Biochemist: What is the target, and where does the binder sit on it?

Structural biologist: It is a DUF6795 domain-containing protein from Vibrio vulnificus, possibly one domain of it. The site spans strands carrying E34, M74, R92, Y94 and E135, with loops around P72 and D132 beside them.

Biochemist: Then these are the chains.

Target: MDIFKQKTYDLTPKIHGRIFNHGILAANIEVTLEISALNDTKELKAYTNQNGEFFFEAVSISTIKTPSIFDPKMVSTSLSIKRDLEYKYLWRSYLPGYSIFTFMSENLSNLTCDINSKEKYFIFDAKKKDHDGYEVHTICDLHGALESGYIEN

Starting minibinder, 88 residues: MSEAMEKLVLVFAKAYLRSGLYNPKIKYRIKRVYPPSDEYPGSIEISLINPEGNSITLVVSEEDILSMSYKELLAMLVEELREKRGEL

Folding the sequences together gives this model.
């Protein structure tokens, strides 16, 4: 393998979401996407349109650096809005590997959120013996989880 | 990556999120702490460092990681993170 060849690591899928405020489409809301992986952090911003929709392209990292064997291979993903000095999280996850899980791409491609909803946890099947599953915290409605509930704050 | 390290990383990810300390701007480091001889188990150290330079550190023996159930390890890590939350 060529030691100087760039490698691409997929971090997040395309994101398409819609934001409501008490059931009313919320336009011109700033949405922040923060991604940490490979000892690097990316921050991207988008704004909801007249239909309350926001979009992010898929995010990847291209680098000539080979990850250390001690690299934990985790991707931290945060999708948020700021309201009244508080953050509302449309997605919070910390997931293994540099491959995008099906539950992540499916839910993030059609994310529906009301900024007045309480934050919930969702647990997705890891399909591994003795693993409790992958967990996402969000105010949004997610599909395909084995388990969900409200987070006490 | 050893079996203990793989298990700890996965359980820590869930514990970190559940603890309420999750912040994408926090950097973390993970390393094995080698024992003084082969007669003793090693440990794994996890450090969380915020942008201001404040940090917390958790140390878990490899023996405990491998012997504890997933749920037991998760509960322990969540409790430790919550106890140290004021230090970040």
């Amino acid at each position: 393998m060529d030691i100087f060849k760039q490698k691409t690591y997929d971090l997040t899928p395309k994101i398409h979401g819609r934001i409501f405020n008490h059931g009313i489409l919320a336009a011109n809301i700033e949405v922040t996407l923060e991604i940490s992986a490979l000892n690097d952090t990316k921050e991207l911003k988008a704004y909801t349109n007249q239909n309350g929709e926001f979009f992010f392209e898929a995010v990847s990292i291209s680098t000539i650096k080979t990850p250390s064997i001690f690299d934990p291979k985790m991707v931290s993903t945060s999708l948020s809005i700021k309201r009244d000095l508080e953050y509302k999280y449309l997605w919070r996850s910390y997931l293994p590997g540099y491959s995008i899980f099906t539950f992540m791409s499916e839910n993030l491609s059609n994310l529906t959120c009301d900024i007045n909803s309480k934050e919930k946890y969702f647990i997705f099947d890891a399909k591994k013996k003795d693993h409790d599953g992958y967990e996402v915290h969000t105010i949004c409605d997610l599909h395909g989880a084995l388990e969900s509930g409200y987070i006490e704050n | 990556m050893s079996e203990a390290m793989e298990k700890l990383v996965l359980v820590f990810a869930k514990a970190y999120l559940r603890s309420g300390l999750y912040n994408p701007k926090i950097k973390y480091r993970i390393k094995r702490v080698y024992p003084p001889s082969d007669e003793y188990p090693g440990s794994i150290e996890i450090s969380l460092i915020n942008p201001e330079g404040n940090s917390i550190t958790l140390v878990v023996s490899e023996e405990d990681i491998l012997s504890m159930s997933y749920k037991e390890l998760l509960a322990m890590l969540v409790e430790e993170l919550r106890e140290k939350r004021g230090e970040l």

How much of this is known experimentally, and what does the starting interface look like?

Structural biologist: Structures and binding outcomes alike are computer predictions of the interface, with nothing measured. The binder's first helix lies against target M74, Y94 and E135. The following loop reaches target S76, R92 and E34, and Y70 on the third helix rests against target H131 and D132.

Biochemist: What happens with I30Y and Y70R together?

Structural biologist: This mutant is predicted to bind more tightly and becomes the current lead. On the binder's first strand, I30 only grazes target F70 and P72, whereas tyrosine settles against P72. R70 trades the old packing for a hydrogen bond to the backbone of target D130. Aromatic rings often stack well on proline, but either change could be responsible.

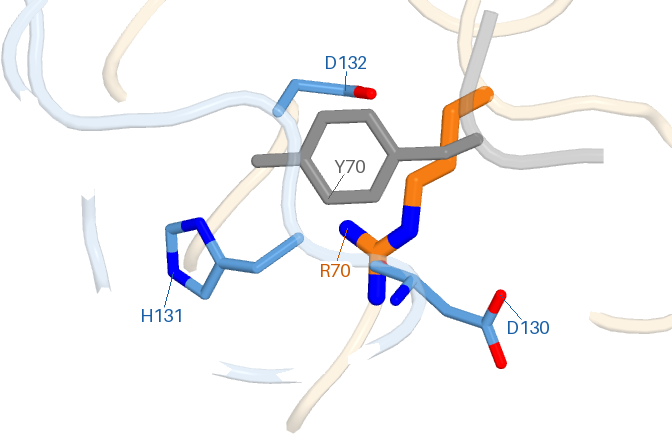
Y70R beside target D130, H131 and D132, with the old side chain gray, the new one orange and target residues blue. Throughout, dashed lines are the polar contacts of just the one model drawn; the text counts only contacts that most of the models share.

Biochemist: How about V9I, A13R and R18A in the first helix?

Structural biologist: They are predicted to be severely damaging, so the current lead stays. In the lead, V9 touches target P72 and M74, A13 sits against target Y94, and R18 forms a salt bridge with target E135. The mutant cannot be placed reliably. Crowding or the missing charge pair could explain that, but the three changes are not separated.

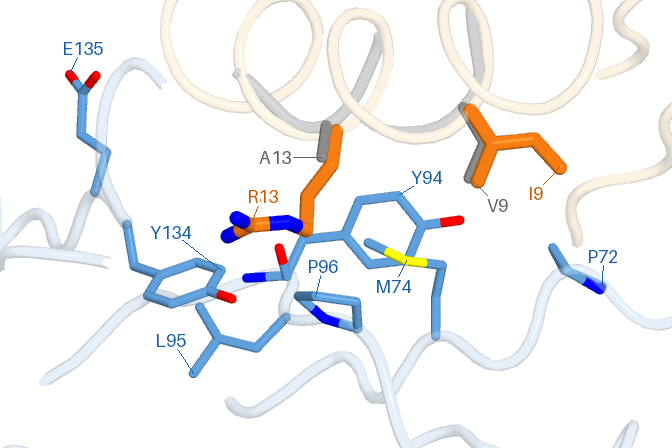
A13R and V9I, laid onto the earlier pose, near target P72, M74, Y94 and E135.

Biochemist: And A13D alone?

Structural biologist: It is predicted to bind far more weakly and is dropped. Again no dependable binding arrangement emerges. Alanine's methyl group lies against target Y94, and I infer that a larger, charged side chain fits that nonpolar contact poorly.

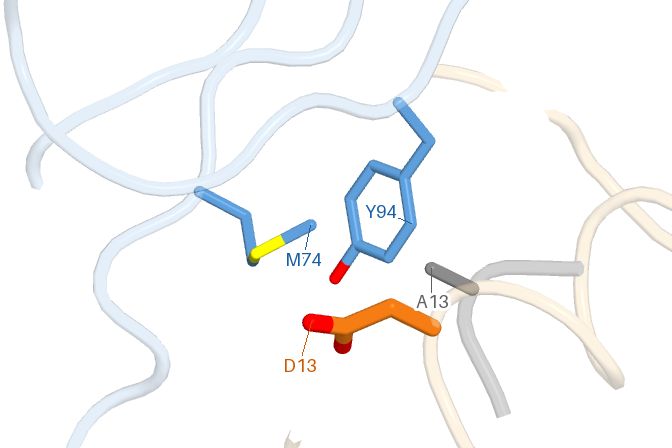
A13D beside target M74 and Y94.

Biochemist: What does R70L do?

Structural biologist: The change is predicted to be advantageous and is kept. The hydrogen bond to target D130 disappears, and leucine merely brushes D130 and D132. Elsewhere, binder K25 gains packing against target E34, while binder Y22 loses it against target S78. These contacts do not really explain the gain.

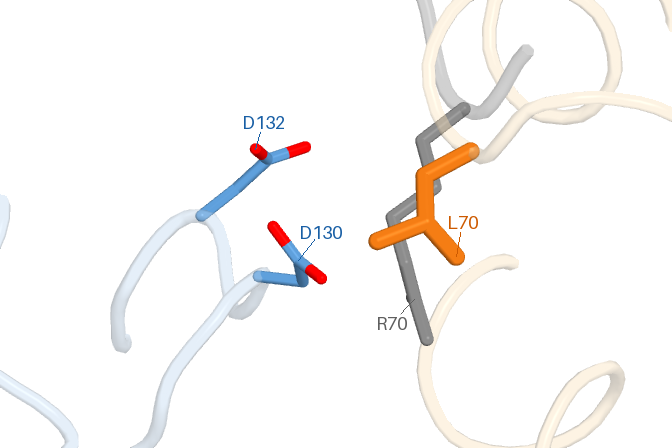
R70L near target D130 and D132.

Biochemist: What about Y22F, in the loop after the first helix?

Structural biologist: Tighter binding is predicted, making this the current lead. Tyrosine hydrogen-bonds to target S76 and the backbones of T77 and S93. Phenylalanine gives up those bonds, but still lies against S76, R92 and S93 and adds packing with T77. Perhaps the hydroxyl's bonds do not repay the cost of taking it out of water.

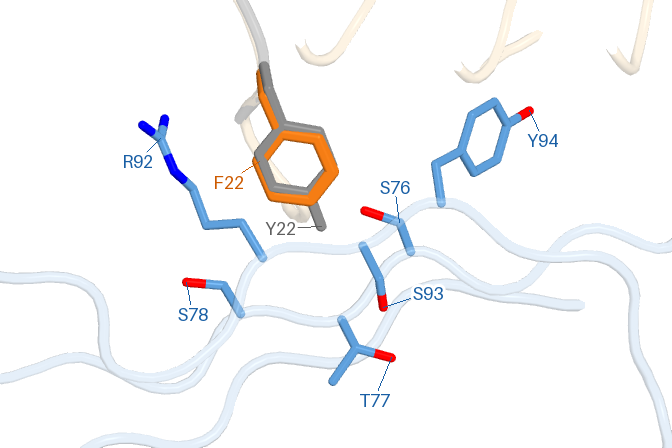
Y22F among target S76, T77, R92 and S93.

Biochemist: And K14F with L70I?

Structural biologist: That pair is predicted to bind much more weakly, and neither change is kept. In the current lead, K14 on the first helix hydrogen-bonds to the backbone of target D132 and lies along E135, while L70 touches D132. The mutant has no trustworthy pose. Phenylalanine cannot supply lysine's bond or charge at this acidic patch, though the branched isoleucine may also contribute.

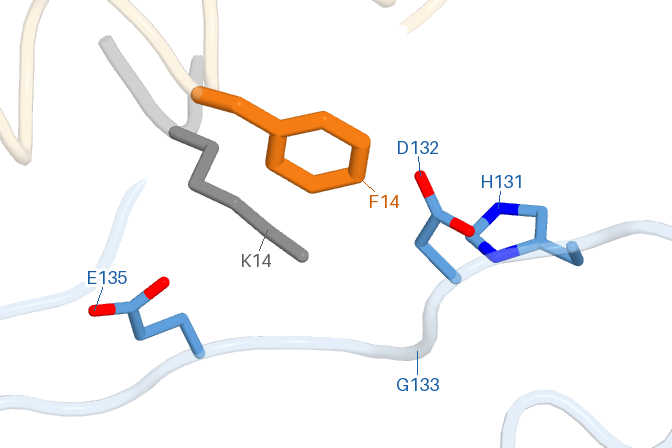
K14F near target H131, D132, G133 and E135.

Biochemist: How does K25E fare?

Structural biologist: It is predicted to be damaging, so lysine stays. From the binder's loop, K25 forms salt bridges with target E34 and E43. Glutamate instead puts a negative charge close to E34. That repulsion and the lost bridges probably outweigh a new contact between binder F22 and target Y94.

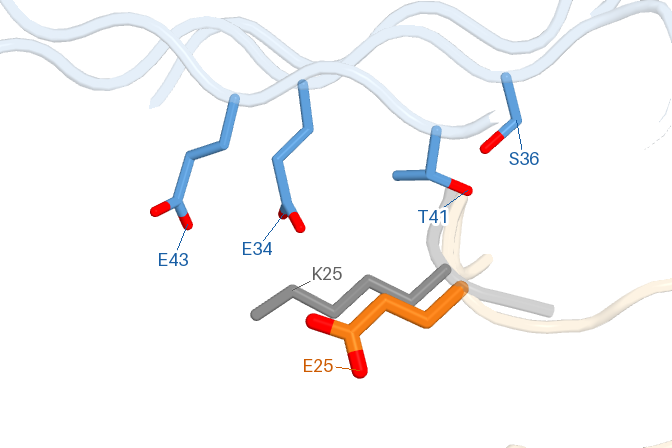
K25E near target E34, S36, T41 and E43.

Biochemist: What comes of Y30R?

Structural biologist: The mutant is predicted to bind more tightly and takes over as the current lead. Tyrosine rests on target P72 and hydrogen-bonds to target Y94. Arginine keeps the P72 packing and bonds to that residue's backbone instead. Binder L10 and F22 also gain contacts with target H131 and Y94, respectively, while binder V9 loses target M74, so the benefit may be spread around.

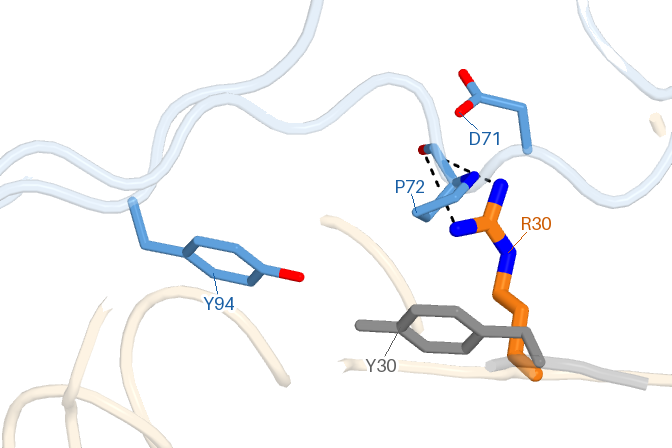
Y30R beside target D71, P72 and Y94.

Biochemist: What if L70R puts arginine back on the third helix?

Structural biologist: Weaker binding is predicted, and the current lead keeps leucine. Packing against target D132 gives way to the backbone hydrogen bond with D130, and the binder shifts. Its V9 gains packing and K14 gains a salt bridge to target E135, but K14 and R18 stop packing against E135, and L10 leaves target H131. The cost may lie in that rearrangement.

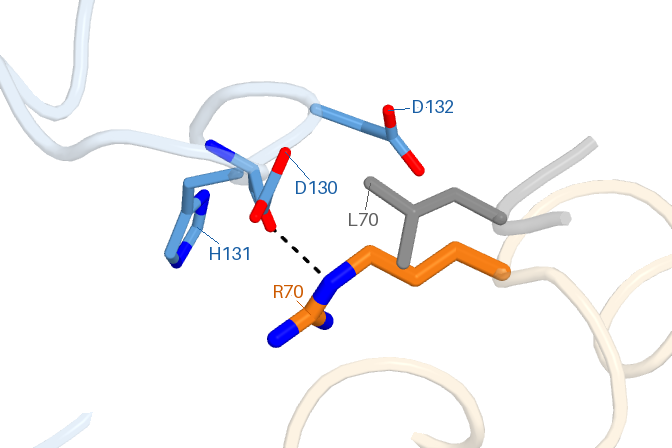
L70R near target D130, H131 and D132.

Biochemist: And L70R combined with L10R and I26N?

Structural biologist: Together they are predicted to be advantageous, and all three carry forward. R70 now packs against target D130 and D132 and forms salt bridges with both. R10 keeps leucine's contact with target H131, despite nearing the like charge of target K128. In the loop, N26 skims target S36, where isoleucine has no lasting contact. Binder K14 also gains a bridge to target E135, while R30 loses its packing on target P72. Since L70R alone is unfavorable in the same lead, one or both companions seem to matter, perhaps by letting arginine reach the aspartates.

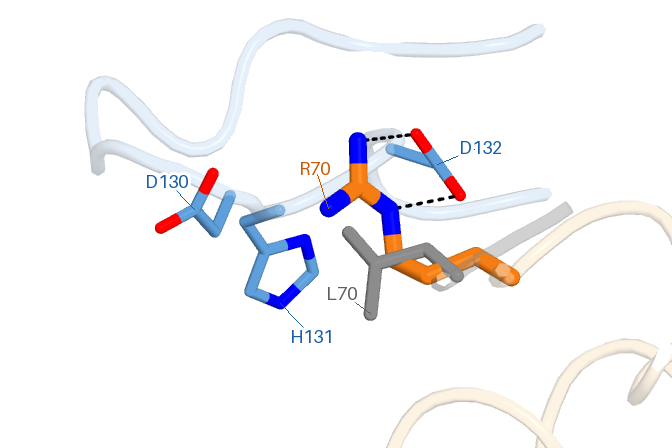
L70R in the triple mutant, with target D130, H131 and D132.

Biochemist: What about K31L and R32K on the first strand?

Structural biologist: This mutant is predicted to bind more tightly and becomes the current lead. Neither old residue holds a steady contact. Now L31 nestles against target P72, M74 and Y94, and K32 pairs with target D71. The binder shifts, with F22 gaining a backbone hydrogen bond to target R92, and both F22 and A13 easing off target Y94. Leucine plausibly suits that hydrophobic patch, but I cannot divide the credit.

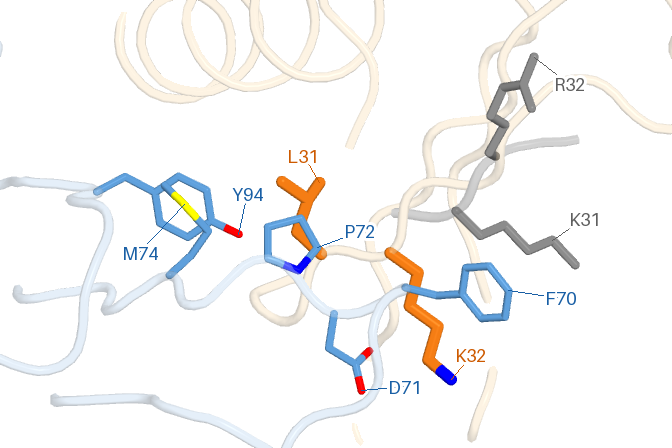
K31L and R32K, with the old binder laid onto the new pose, near target D71, P72, M74 and Y94.

Biochemist: What does R30S do?

Structural biologist: It is predicted to be tolerated, with no clear gain, so arginine stays. R30 now packs against and hydrogen-bonds to target N39, and forms a salt bridge with target D71. Serine keeps only the hydrogen bond. Binder K32 gains packing against D71, which may compensate.

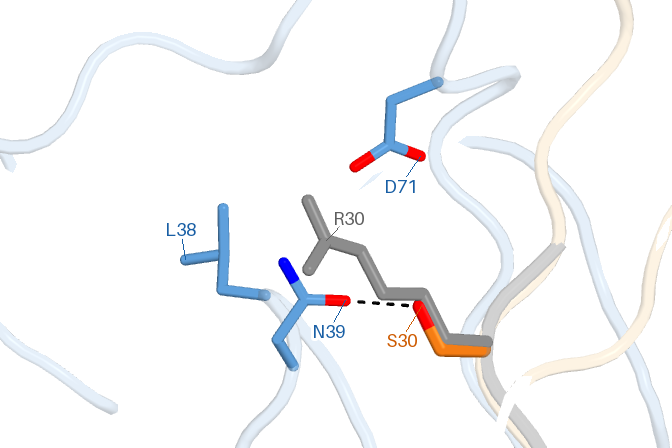
R30S beside target L38, N39 and D71.

Biochemist: And Y16F in the first helix?

Structural biologist: Predicted binding is about the same, and the current lead stands. Either ring lies against target Y94, suggesting that the hydroxyl adds little.

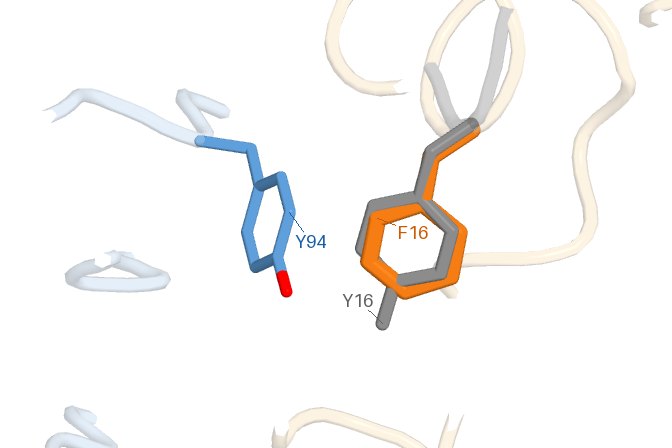
Y16F beside target Y94.

Biochemist: How does A13L fare?

Structural biologist: The mutant is predicted to bind more weakly and is set aside. Alanine now only lightly touches target M74 and Y94, while leucine packs against both and P96. However, binder L31 loses target Y94, and binder K14 loses its bridge to target E135. The extra bulk seems to displace more useful contacts.

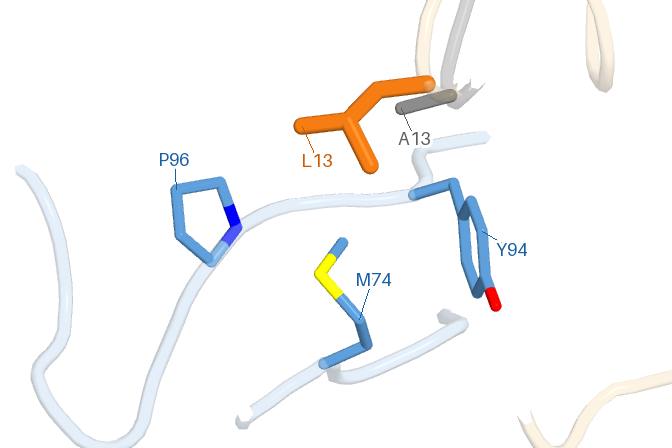
A13L among target M74, Y94 and P96.

Biochemist: What about P35Y, in the loop after the first strand?

Structural biologist: The change is predicted to be neutral and is not adopted. Proline rests against target F70, whereas tyrosine finds no stable partner. Binder V33 also loses its backbone hydrogen bond with F70, Y34 its packing there, and K32 its bridge to target D71. The contacts do not explain why these losses cost so little.

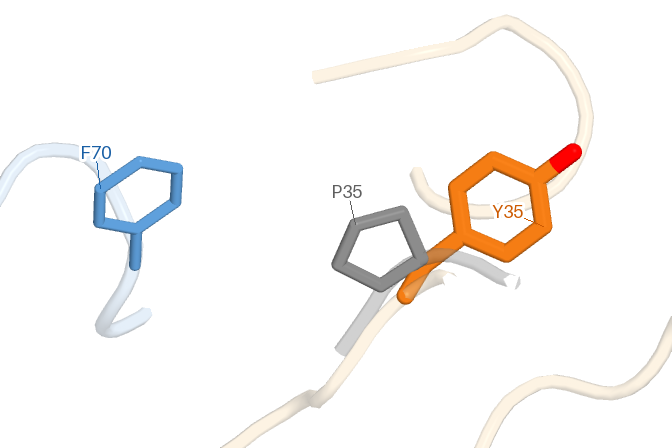
P35Y near target F70.

Biochemist: Which design comes out best overall?

Structural biologist: The lead that acquires K31L and R32K. Relative to the start it carries L10R, Y22F, I26N, I30R, K31L, R32K and Y70R. It is predicted to bind far more tightly, with a confidently modelled interface.

Final design: MSEAMEKLVRVFAKAYLRSGLFNPKNKYRRLKVYPPSDEYPGSIEISLINPEGNSITLVVSEEDILSMSRKELLAMLVEELREKRGEL

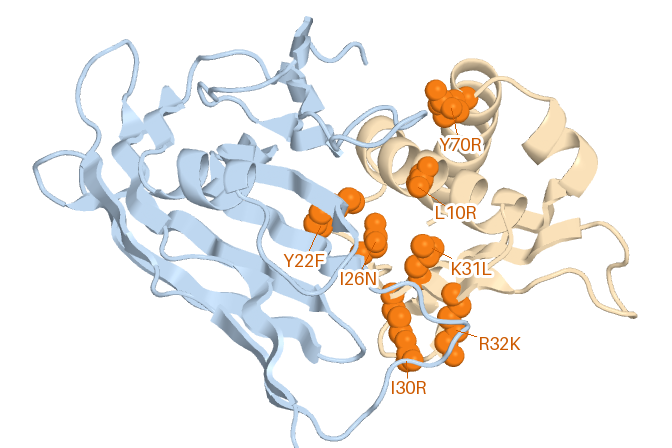
The final complex, with the target pale blue, the binder pale orange and side chains that differ from the start as orange spheres.

Biochemist: So what does this target want from a binder?

Structural biologist: The predictions favor a nonpolar center flanked by positive charges. In the center, binder L31 meets target P72, M74 and Y94, an aromatic ring at 16 meets Y94, and L17 and F22 lie against target R92. Phenylalanine is preferred to tyrosine at 22.

Around that, binder K14 and R18 pair with target E135, K27 and R29 with target E34, and R30 and K32 with target D71, although serine also serves at 30. Arginine at binder position 70 depends on context: it features in a gain when it pairs with the target's aspartates, but loses to leucine in single changes.

The predictions argue against replacing the small binder A13 with something bulky or charged, and against placing an acid near target E34. Removing the positive charge at binder 14 or 18 also looks risky, though that evidence comes only from combined changes.